# Fitting an antibody to a strand surface of a neuregulin-like protein

A binding site built largely from β-strands poses a problem of mixed chemistry. Here acidic, basic and small polar side chains lie among nonpolar ones, so a binder must cover the surface while replacing the water that those polar groups lose. The target is a pro-neuregulin-1, membrane-bound isoform-like protein from birds (Neognathae), and the binder is an antibody Fv.

Target sequence: PPKLKEMKNQEAAVGQKLVLRCETTSEYPALRFKWLKNGKEITKKNRPENIKIPKKQKKYSELHIYRATLADAGEYACRVSSKLGNDSTKASVIITDTNESTSKIPASTEGTKTSS

Starting Fv: VH: DVQLQESGPSLVKPSQTLSLTCSVTGDSITSNFWSWIRKFPGNRLEYMGFVSQKGRTVYNPSLKSRISITRDTSKNQYYLDLNSVTTEDTATYYCANGSLVYWGQGTLVTVSA VL: DIVLTQSPATLSVTPGNSVSLSCRASQSVSFFLHWYQQKSHESPRLLIKYTSILLSGIPSRFSGSGSGTDFTLSINSVETEDFGMYFCQQDMNFPYTFGGGTKLEIK

Computed backbone of the complex, before any changes:
Amino acid sequence: PPKLKEMKNQEAAVGQKLVLRCETTSEYPALRFKWLKNGKEITKKNRPENIKIPKKQKKYSELHIYRATLADAGEYACRVSSKLGNDSTKASVIITDTNESTSKIPASTEGTKTSS
Amino acid sequence: DVQLQESGPSLVKPSQTLSLTCSVTGDSITSNFWSWIRKFPGNRLEYMGFVSQKGRTVYNPSLKSRISITRDTSKNQYYLDLNSVTTEDTATYYCANGSLVYWGQGTLVTVSA
Amino acid sequence: DIVLTQSPATLSVTPGNSVSLSCRASQSVSFFLHWYQQKSHESPRLLIKYTSILLSGIPSRFSGSGSGTDFTLSINSVETEDFGMYFCQQDMNFPYTFGGGTKLEIK
């Protein structure tokens, strides 16, 4: 079955660009990549305007977040699949508002105290 | 390979600050998120919080404003301070990477008069 | 916080028999449920990530299943080195939480 490299957790300030890369350790035939945020699949129908998923490459897929907002924080997962099996990896994304001493952390934890 | 090692005192008196150090080798603390977790007597585990690549911190609300996680990038170490401890803070404390794959060995801290 | 409830608290088994350990979440965690083994005086060891994906080096007698709120760790033909504590852990919602553990002991 395909094996993924671990995605690193990421942070960015409001307005910045983020790229998450989901990459296999070796080349595998006929890979399919799926992206999820907080357990919900990101599809063409539900994808926010500021998120793009470019056409996959042989070993990887990328999820791009442009002009990040606090709503973009969360737990982003990638699942890769083939006839031989699947693998998954996750990255936590923090978005920090530099004009305030607040940040949004992964998945529905509004009001969580952060130090600045 | 990434290795983490906790160090600090094993006994702290109530109302004092519990202070621990995590030394990281095999990775830079500026390239990842780094966590603190504790395990109470009776085997209950609690995720305490993390520090990000840029030094930002996020804490479990259960610890309110008692917790502080800091770091020293020149020493490749990060730290836990837990203020105003009580006997209920007696636990084995672990440092770990952000994905909770690499853990330190754990250090038991007893809070007792 | 998402509460993970593990049952049973203690499970005694004769080597060679199979067991199942339960983890139930207070709300859906989708597939973001992971299993750790912890033996005495050791750090937790990740066995299964994302419900069912076995880590390299973990014996194939271990398997995981479930989704949403109900998850199971299965050990087919338990061996003596399998005794210890087993914890489930979710990382869909912060704060990340762990189950209370199941102690697997050899009968």
């Amino acid at each position: 079955p395909p094996k993924l490299k671990e995605m690193k957790n990421q942070e960015a300030a409001v307005g910045q660009k983020l790229v998450l890369r989901c990459e296999t350790t070796s080349e595998y035939p006929a890979l399919r990549f799926k992206w999820l945020k907080n357990g919900k699949e990101i599809t063409k129908k539900n994808r926010p305007e500021n998120i793009k998923i470019p056409k996959k490459q042989k070993k990887y897929s990328e999820l791009h977040i442009y002009r990040a907002t606090l709503a973009d924080a969360g737990e982003y997962a990638c699942r890769v699949s083939s006839k031989l099996g699947n693998d998954s990896t996750k990255a936590s994304v923090i978005i920090t508002d530099t004009n305030e001493s607040t940040s949004k952390i992964p998945a529905s934890t509004e009001g969580t105290k952060t130090s600045s | 390979d990434v290795q983490l090692q906790e160090s600090g005192p094993s006994l702290v008196k109530p109302s004092q600050t519990l202070s621990l150090t995590c030394s990281v080798t095999g990775d830079s603390i500026t390239s990842n998120f780094w966590s603190w977790i504790r395990k109470f007597p009776g085997n209950r585990l609690e995720y305490m919080g993390f520090v990000s690549q840029k030094g930002r911190t996020v804490y479990n609300p259960s610890l309110k404003s008692r917790i502080s996680i800091t770091r020293d990038t020149s020493k490749n170490q990060y730290y836990l301070d837990l203020n105003s401890v009580t006997t209920e803070d007696t636990a084995t404390y672990y440092c770990a990477n952000g994905s909770l794959v690499y853990w330190g060995q754990g250090t038991l801290v007893t809070v007792s008069a | 916080d998402i509460v993970l409830t593990q049952s049973p608290a203690t499970l005694s088994v004769t080597p060679g028999n199979s067991v199942s350990l339960s983890c139930r979440a207070s709300q859906s965690v989708s597939f973001f449920l992971h299993w750790y083994q912890q033996k005495s005086h050791e750090s937790p060891r990740l066995l299964i990530k994302y419900t069912s994906i076995l880590l390299s080096g973990i014996p194939s007698r271990f398997s995981g299943s479930g989704s949403g709120t109900d998850f199971t760790l299965s050990i087919n033909s338990v061996e003596t080195e399998d005794f210890g504590m087993y914890f489930c852990q979710q990382d869909m919602n912060f704060p990340y939480t762990f189950g209370g553990g199941t102690k697997l002991e050899i009968k």

All structures and binding outcomes here come from computation, not measurement. Numbering runs sequentially along each chain. H: and L: mark the antibody's heavy and light chains, and unprefixed residues belong to the target. Each swap is made on the parent, the best design so far.

## Trial 1: L:I53F

The L:I53F variant gives a predicted loss of affinity. In the parent, L:Ile53 of CDR-L2 rests against Asp87 and Ser88. The larger ring may fit poorly there, but the variant yields no reliable model to confirm this.

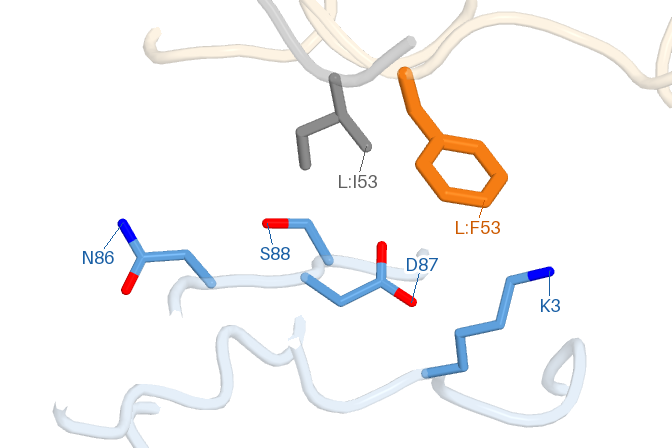
The L:I53F swap near Asn86, Asp87 and Ser88, with the old side chain gray, the new one orange and target residues blue. These views use one predicted model apiece and draw its polar contacts as dashes; the description keeps to bonds found in a majority of the models.

## Trial 2: L:Y50E

Under L:Y50E, modelled affinity moves downward. L:Tyr50 of CDR-L2 covers Ser88, Thr89 and Lys90 and hydrogen-bonds to the Lys90 backbone. Glutamate lacks that broad, flat surface, a plausible cause, although the variant's placement is too uncertain to interpret.

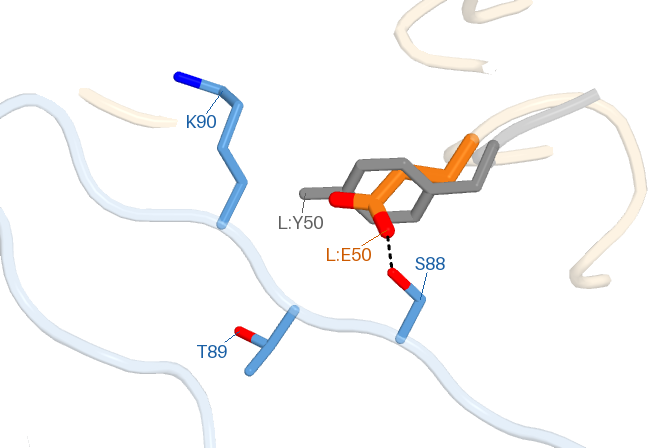
L:Y50E beside Ser88, Thr89 and Lys90.

## Trial 3: H:N32D

The H:N32D variant is predicted to bind more strongly than the parent. H:Asn32 of CDR-H1 has no lasting contact, whereas aspartate lies against Lys8 and hydrogen-bonds to the Asn9 backbone. Lys8 also gains a salt bridge from H:Asp27 and a hydrogen bond from H:Ser31, suggesting that the added negative charge helps settle the loop around this lysine. The swap is carried forward.

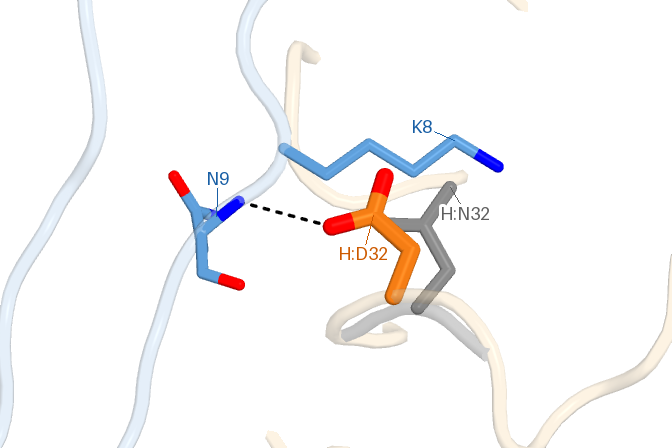
H:N32D beside Lys8 and Asn9.

## Trial 4: L:M92T

L:M92T brings a predicted loss of affinity. L:Met92 of CDR-L3 only grazes Asn38 and Glu75, and threonine likewise brushes these and Gly39. The cost may lie farther away: despite new contacts with Leu36 and Ser92, the hold of H:Ser31 and H:Asp32 on Lys8 and Asn9 is lost.

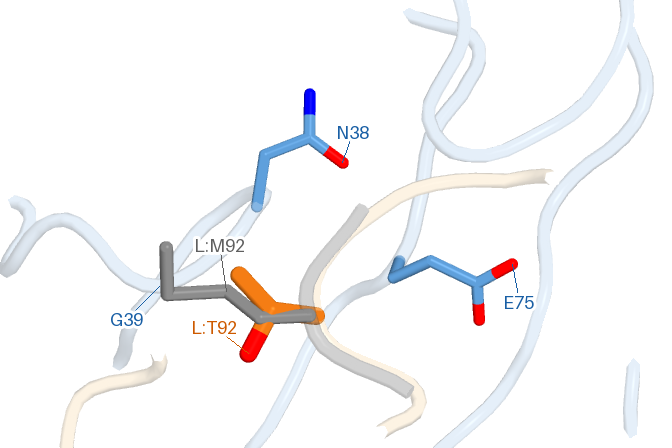
L:M92T near Asn38, Gly39 and Glu75.

## Trial 5: H:S31N

With H:S31N, computed affinity falls. The small hydroxyl side chain of H:Ser31 hydrogen-bonds to Lys8, but the longer amide finds no stable partner. Neighboring H:Asp32 also loses its bond to the Asn9 backbone, so the swap probably unsettles this part of CDR-H1.

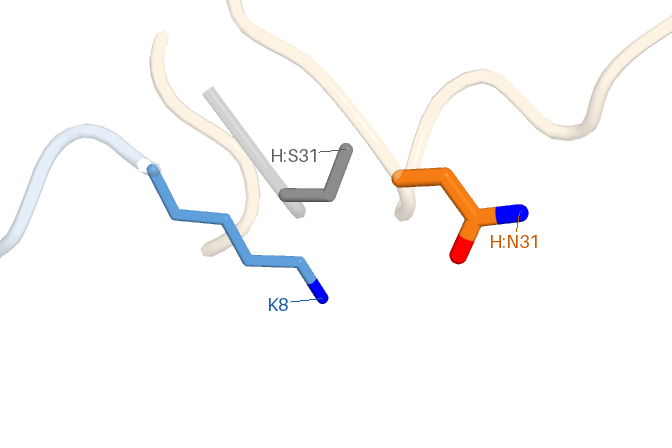
H:S31N beside Lys8.

## Trial 6: L:P95Q

The L:P95Q variant is predicted to bind far more strongly than the parent. Neither proline nor glutamine at this CDR-L3 position makes lasting contact with the target. Adjacent L:Phe94, however, now meets Glu75 and Ser92, while L:Tyr96 loses its hydrogen bond to Glu75 and L:Phe31 leaves Ala77.

Proline restricts the backbone, so removing it may let the loop reposition L:Phe94. The contacts alone do not explain so large a gain. This variant becomes the parent.

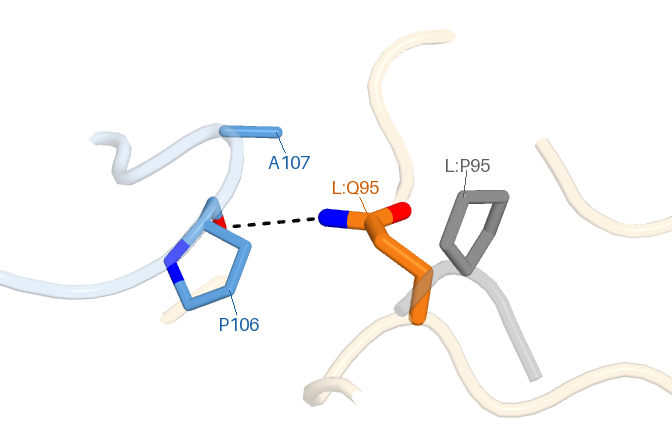
L:P95Q with Pro106 and Ala107.

## Trial 7: H:G98R

H:G98R yields a predicted gain in affinity. H:Gly98 of CDR-H3 merely skims Asn9, whereas arginine forms a salt bridge with Glu75 and a hydrogen bond to Ser92. Its long, positive side chain appears to reach partners that glycine cannot.

The antibody also shifts, gaining hydrogen bonds from CDR-H2 to Asn9 and Glu11 and giving up the CDR-H1 contacts with Lys8. The swap is kept, so the parent now carries H:N32D + L:P95Q + H:G98R.

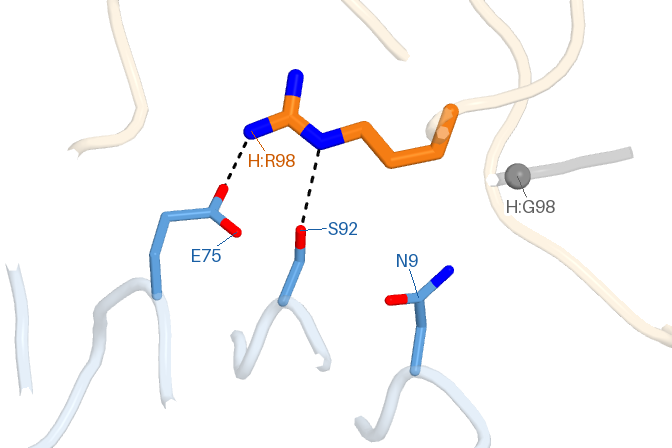
H:G98R with Asn9, Glu75 and Ser92.

## Trial 8: L:Y50F

Under L:Y50F, modelled affinity stays about level. Tyrosine in this parent lies over Ser88 and Thr89; phenylalanine covers both and reaches Lys90 as the complex shifts. The hydroxyl therefore seems dispensable. A tie leaves the parent unchanged.

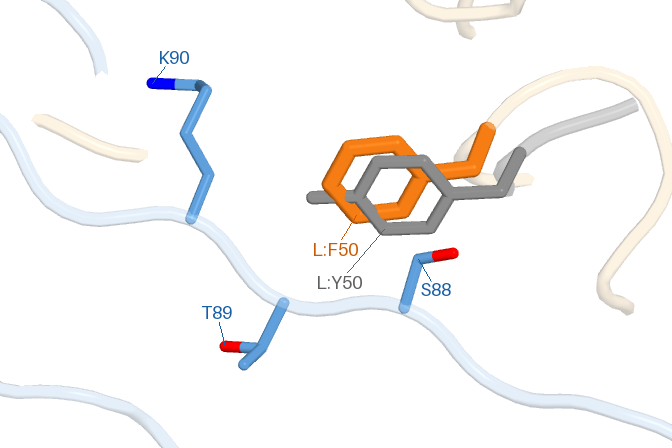
L:Y50F beside Ser88, Thr89 and Lys90.

## Trial 9: L:Y50E

Tested on the present parent, L:Y50E is again predicted to bind less strongly. The antibody moves, and glutamate only brushes Ser88 where tyrosine covers Ser88 and Thr89. No salt bridge to nearby Lys90 appears. Together with the phenylalanine result, this suggests that the strand favors an aromatic ring.

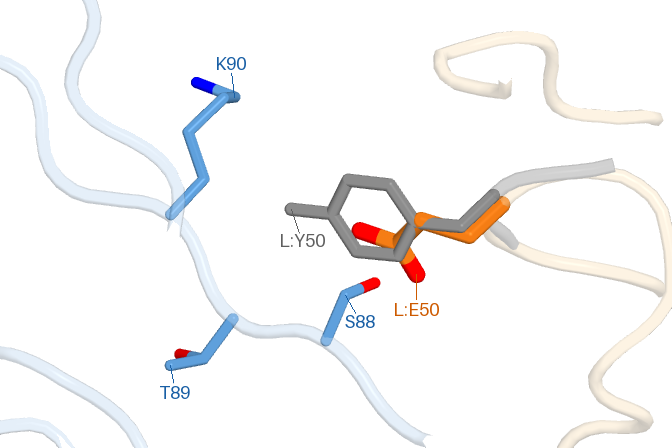
L:Y50E with Ser88, Thr89 and Lys90.

## Trial 10: H:S52T

H:S52T gives roughly unchanged predicted affinity. Serine and threonine at this CDR-H2 position both hydrogen-bond to Glu11. In a shifted complex, threonine adds contact with Glu11 and Ile94, but its extra methyl group brings no evident benefit.

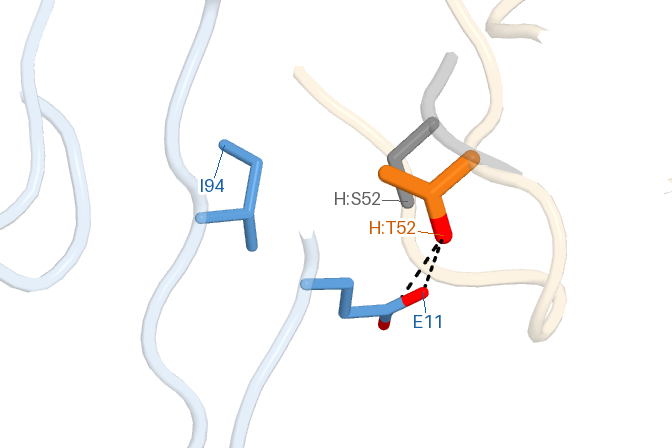
H:S52T beside Glu11 and Ile94.

## Trial 11: H:D32S

With H:D32S, computed affinity hardly moves. Aspartate hydrogen-bonds to Asn9, which serine only grazes after the antibody shifts. The charge may matter less now that the parent no longer engages Lys8.

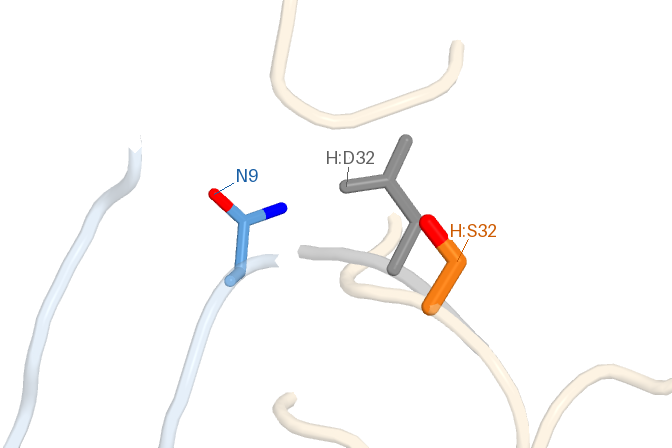
H:D32S beside Asn9.

## Trial 12: H:F33I

The H:F33I variant is predicted to bind about as strongly as the parent. H:Phe33 of CDR-H1 spans Asn9, Gln10, Ser92 and Ile94, while the smaller isoleucine retains only Asn9. The complex rearranges, and new contacts from H:Gln53 to Asn9 and Glu11 may compensate.

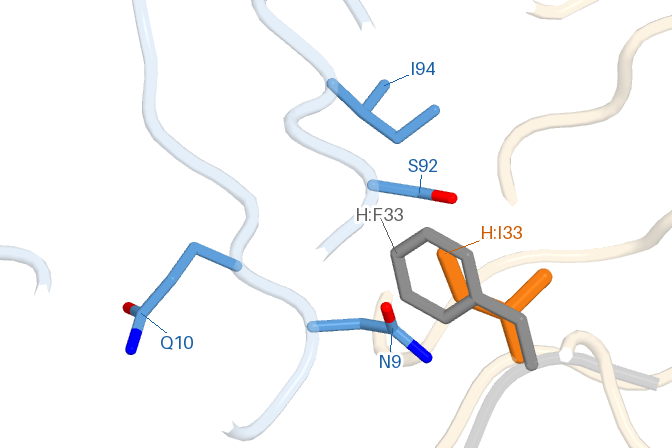
H:F33I with Asn9, Gln10, Ser92 and Ile94.

## Trial 13: H:K54L

H:K54L results in predicted parity. Lysine and leucine at this CDR-H2 position both lie against Glu11 and hydrogen-bond to it through their backbone. The lysine forms no salt bridge, which probably explains why its charge can be spared.

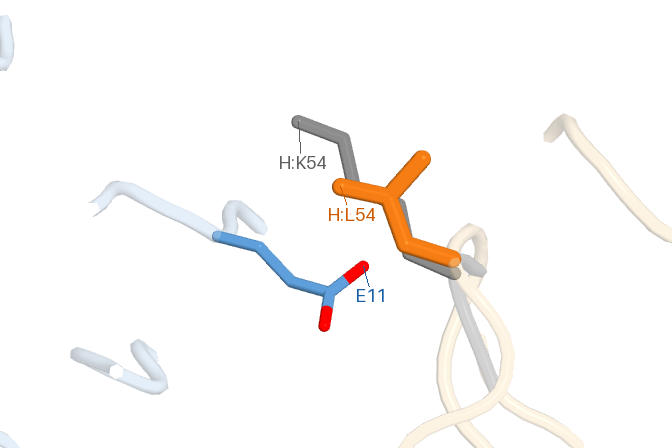
H:K54L beside Glu11.

## Trial 14: H:D32V

Under H:D32V, modelled affinity holds about steady. Nonpolar valine cannot keep aspartate's hydrogen bond to Asn9, and H:Gln53 loses its bond to the Asn9 backbone too. A shift lets L:Tyr50 bond to the Lys90 backbone, perhaps offsetting these losses.

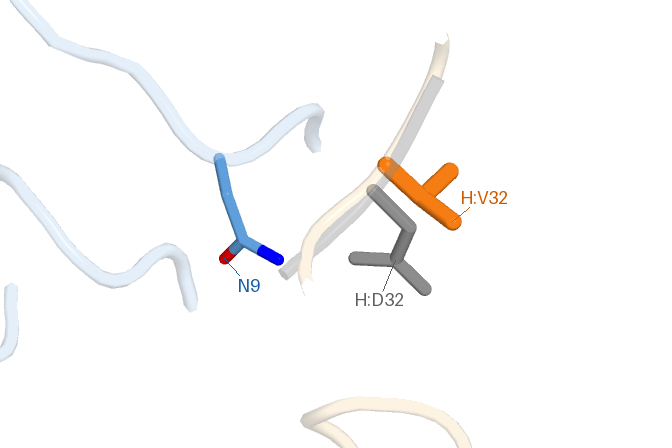
H:D32V near Asn9.

## Trial 15: L:M92F

The L:M92F variant is predicted to bind less strongly than the parent. Methionine and phenylalanine both contact Gly39, but the antibody moves, gaining contacts with Ile105 and Ser108 while L:Tyr96 loses the hold on Glu75 that it has in this parent. Since threonine also fares worse, methionine's flexible, unbranched chain may best preserve contacts elsewhere.

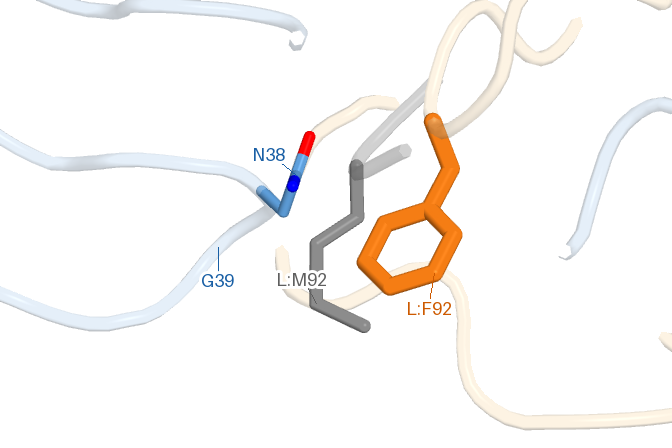
L:M92F near Asn38 and Gly39.

## Trial 16: H:R98K

H:R98K leaves predicted affinity near parity. Lysine keeps arginine's salt bridge with Glu75 and hydrogen bond to Ser92, although in the shifted complex it approaches the like charge of Lys90. Either long, basic side chain appears to serve.

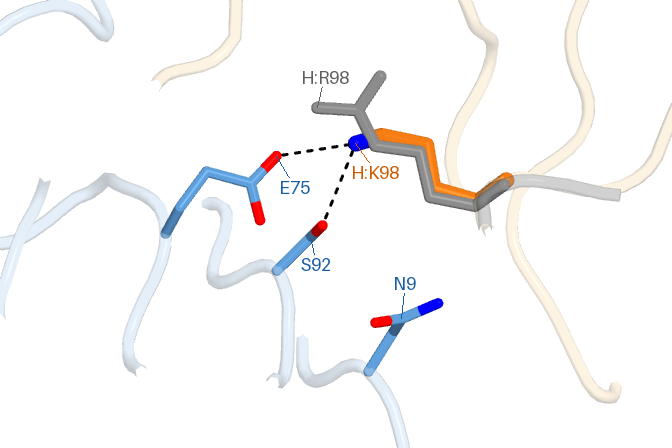
H:R98K with Asn9, Glu75 and Ser92.

## Trial 17: H:D32W

With H:D32W, computed affinity stays about the same. Tryptophan trades aspartate's hydrogen bond to Asn9 for contact with Glu6 and Lys8, and H:Gln53 releases the Asn9 backbone. In this parent, position H:32 evidently tolerates very different sizes and polarities.

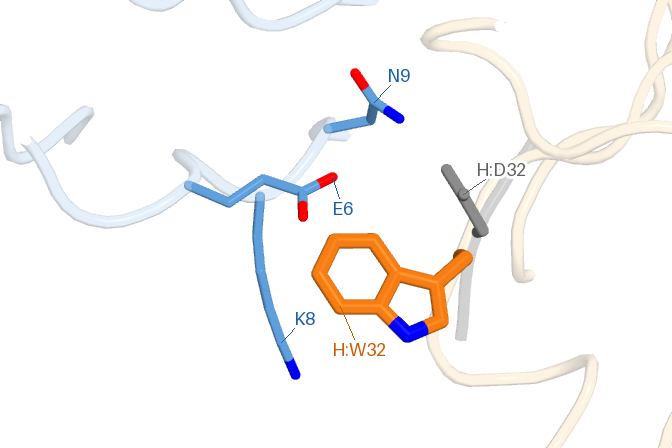
H:D32W with Glu6, Lys8 and Asn9.

## The resulting design

The best design carries H:N32D + L:P95Q + H:G98R. It is predicted to bind far more strongly than the starting Fv, and its interface is modelled with confidence.

Final Fv: VH: DVQLQESGPSLVKPSQTLSLTCSVTGDSITSDFWSWIRKFPGNRLEYMGFVSQKGRTVYNPSLKSRISITRDTSKNQYYLDLNSVTTEDTATYYCANRSLVYWGQGTLVTVSA VL: DIVLTQSPATLSVTPGNSVSLSCRASQSVSFFLHWYQQKSHESPRLLIKYTSILLSGIPSRFSGSGSGTDFTLSINSVETEDFGMYFCQQDMNFQYTFGGGTKLEIK

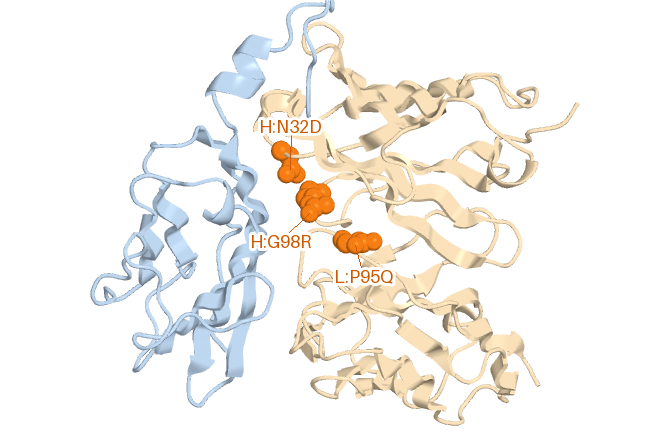
The whole final complex, with the target pale blue, the binder pale orange and side chains that differ from the start as orange spheres.

## What this target wants from a binder

The predictions favor a long, positive side chain at H:98 to reach Glu75 and Ser92, and an aromatic ring at L:50 over Ser88 and Thr89. They also favor glutamine over proline at L:95, the largest gain, apparently through the shape of the loop.

Several positions support the modelled interface but are untested. L:Asp91 pairs with Lys90, L:Lys49 with Asp87 and L:Tyr96 with Glu75. The rings of L:Phe31 and L:Phe32 cover Leu36, H:Phe50 covers Ile94, and L:Phe94 spans Ala73 to Glu75.

Along Asn9 to Glu11, the predictions allow more freedom. Serine or threonine suits H:52, phenylalanine or isoleucine H:33, and lysine or leucine H:54. Aspartate at H:32 helps early but is replaceable in the final setting.

The swaps to avoid, by these predictions, are glutamate at L:50, phenylalanine at L:53, threonine or phenylalanine at L:92 and, at least while Lys8 is engaged, asparagine at H:31.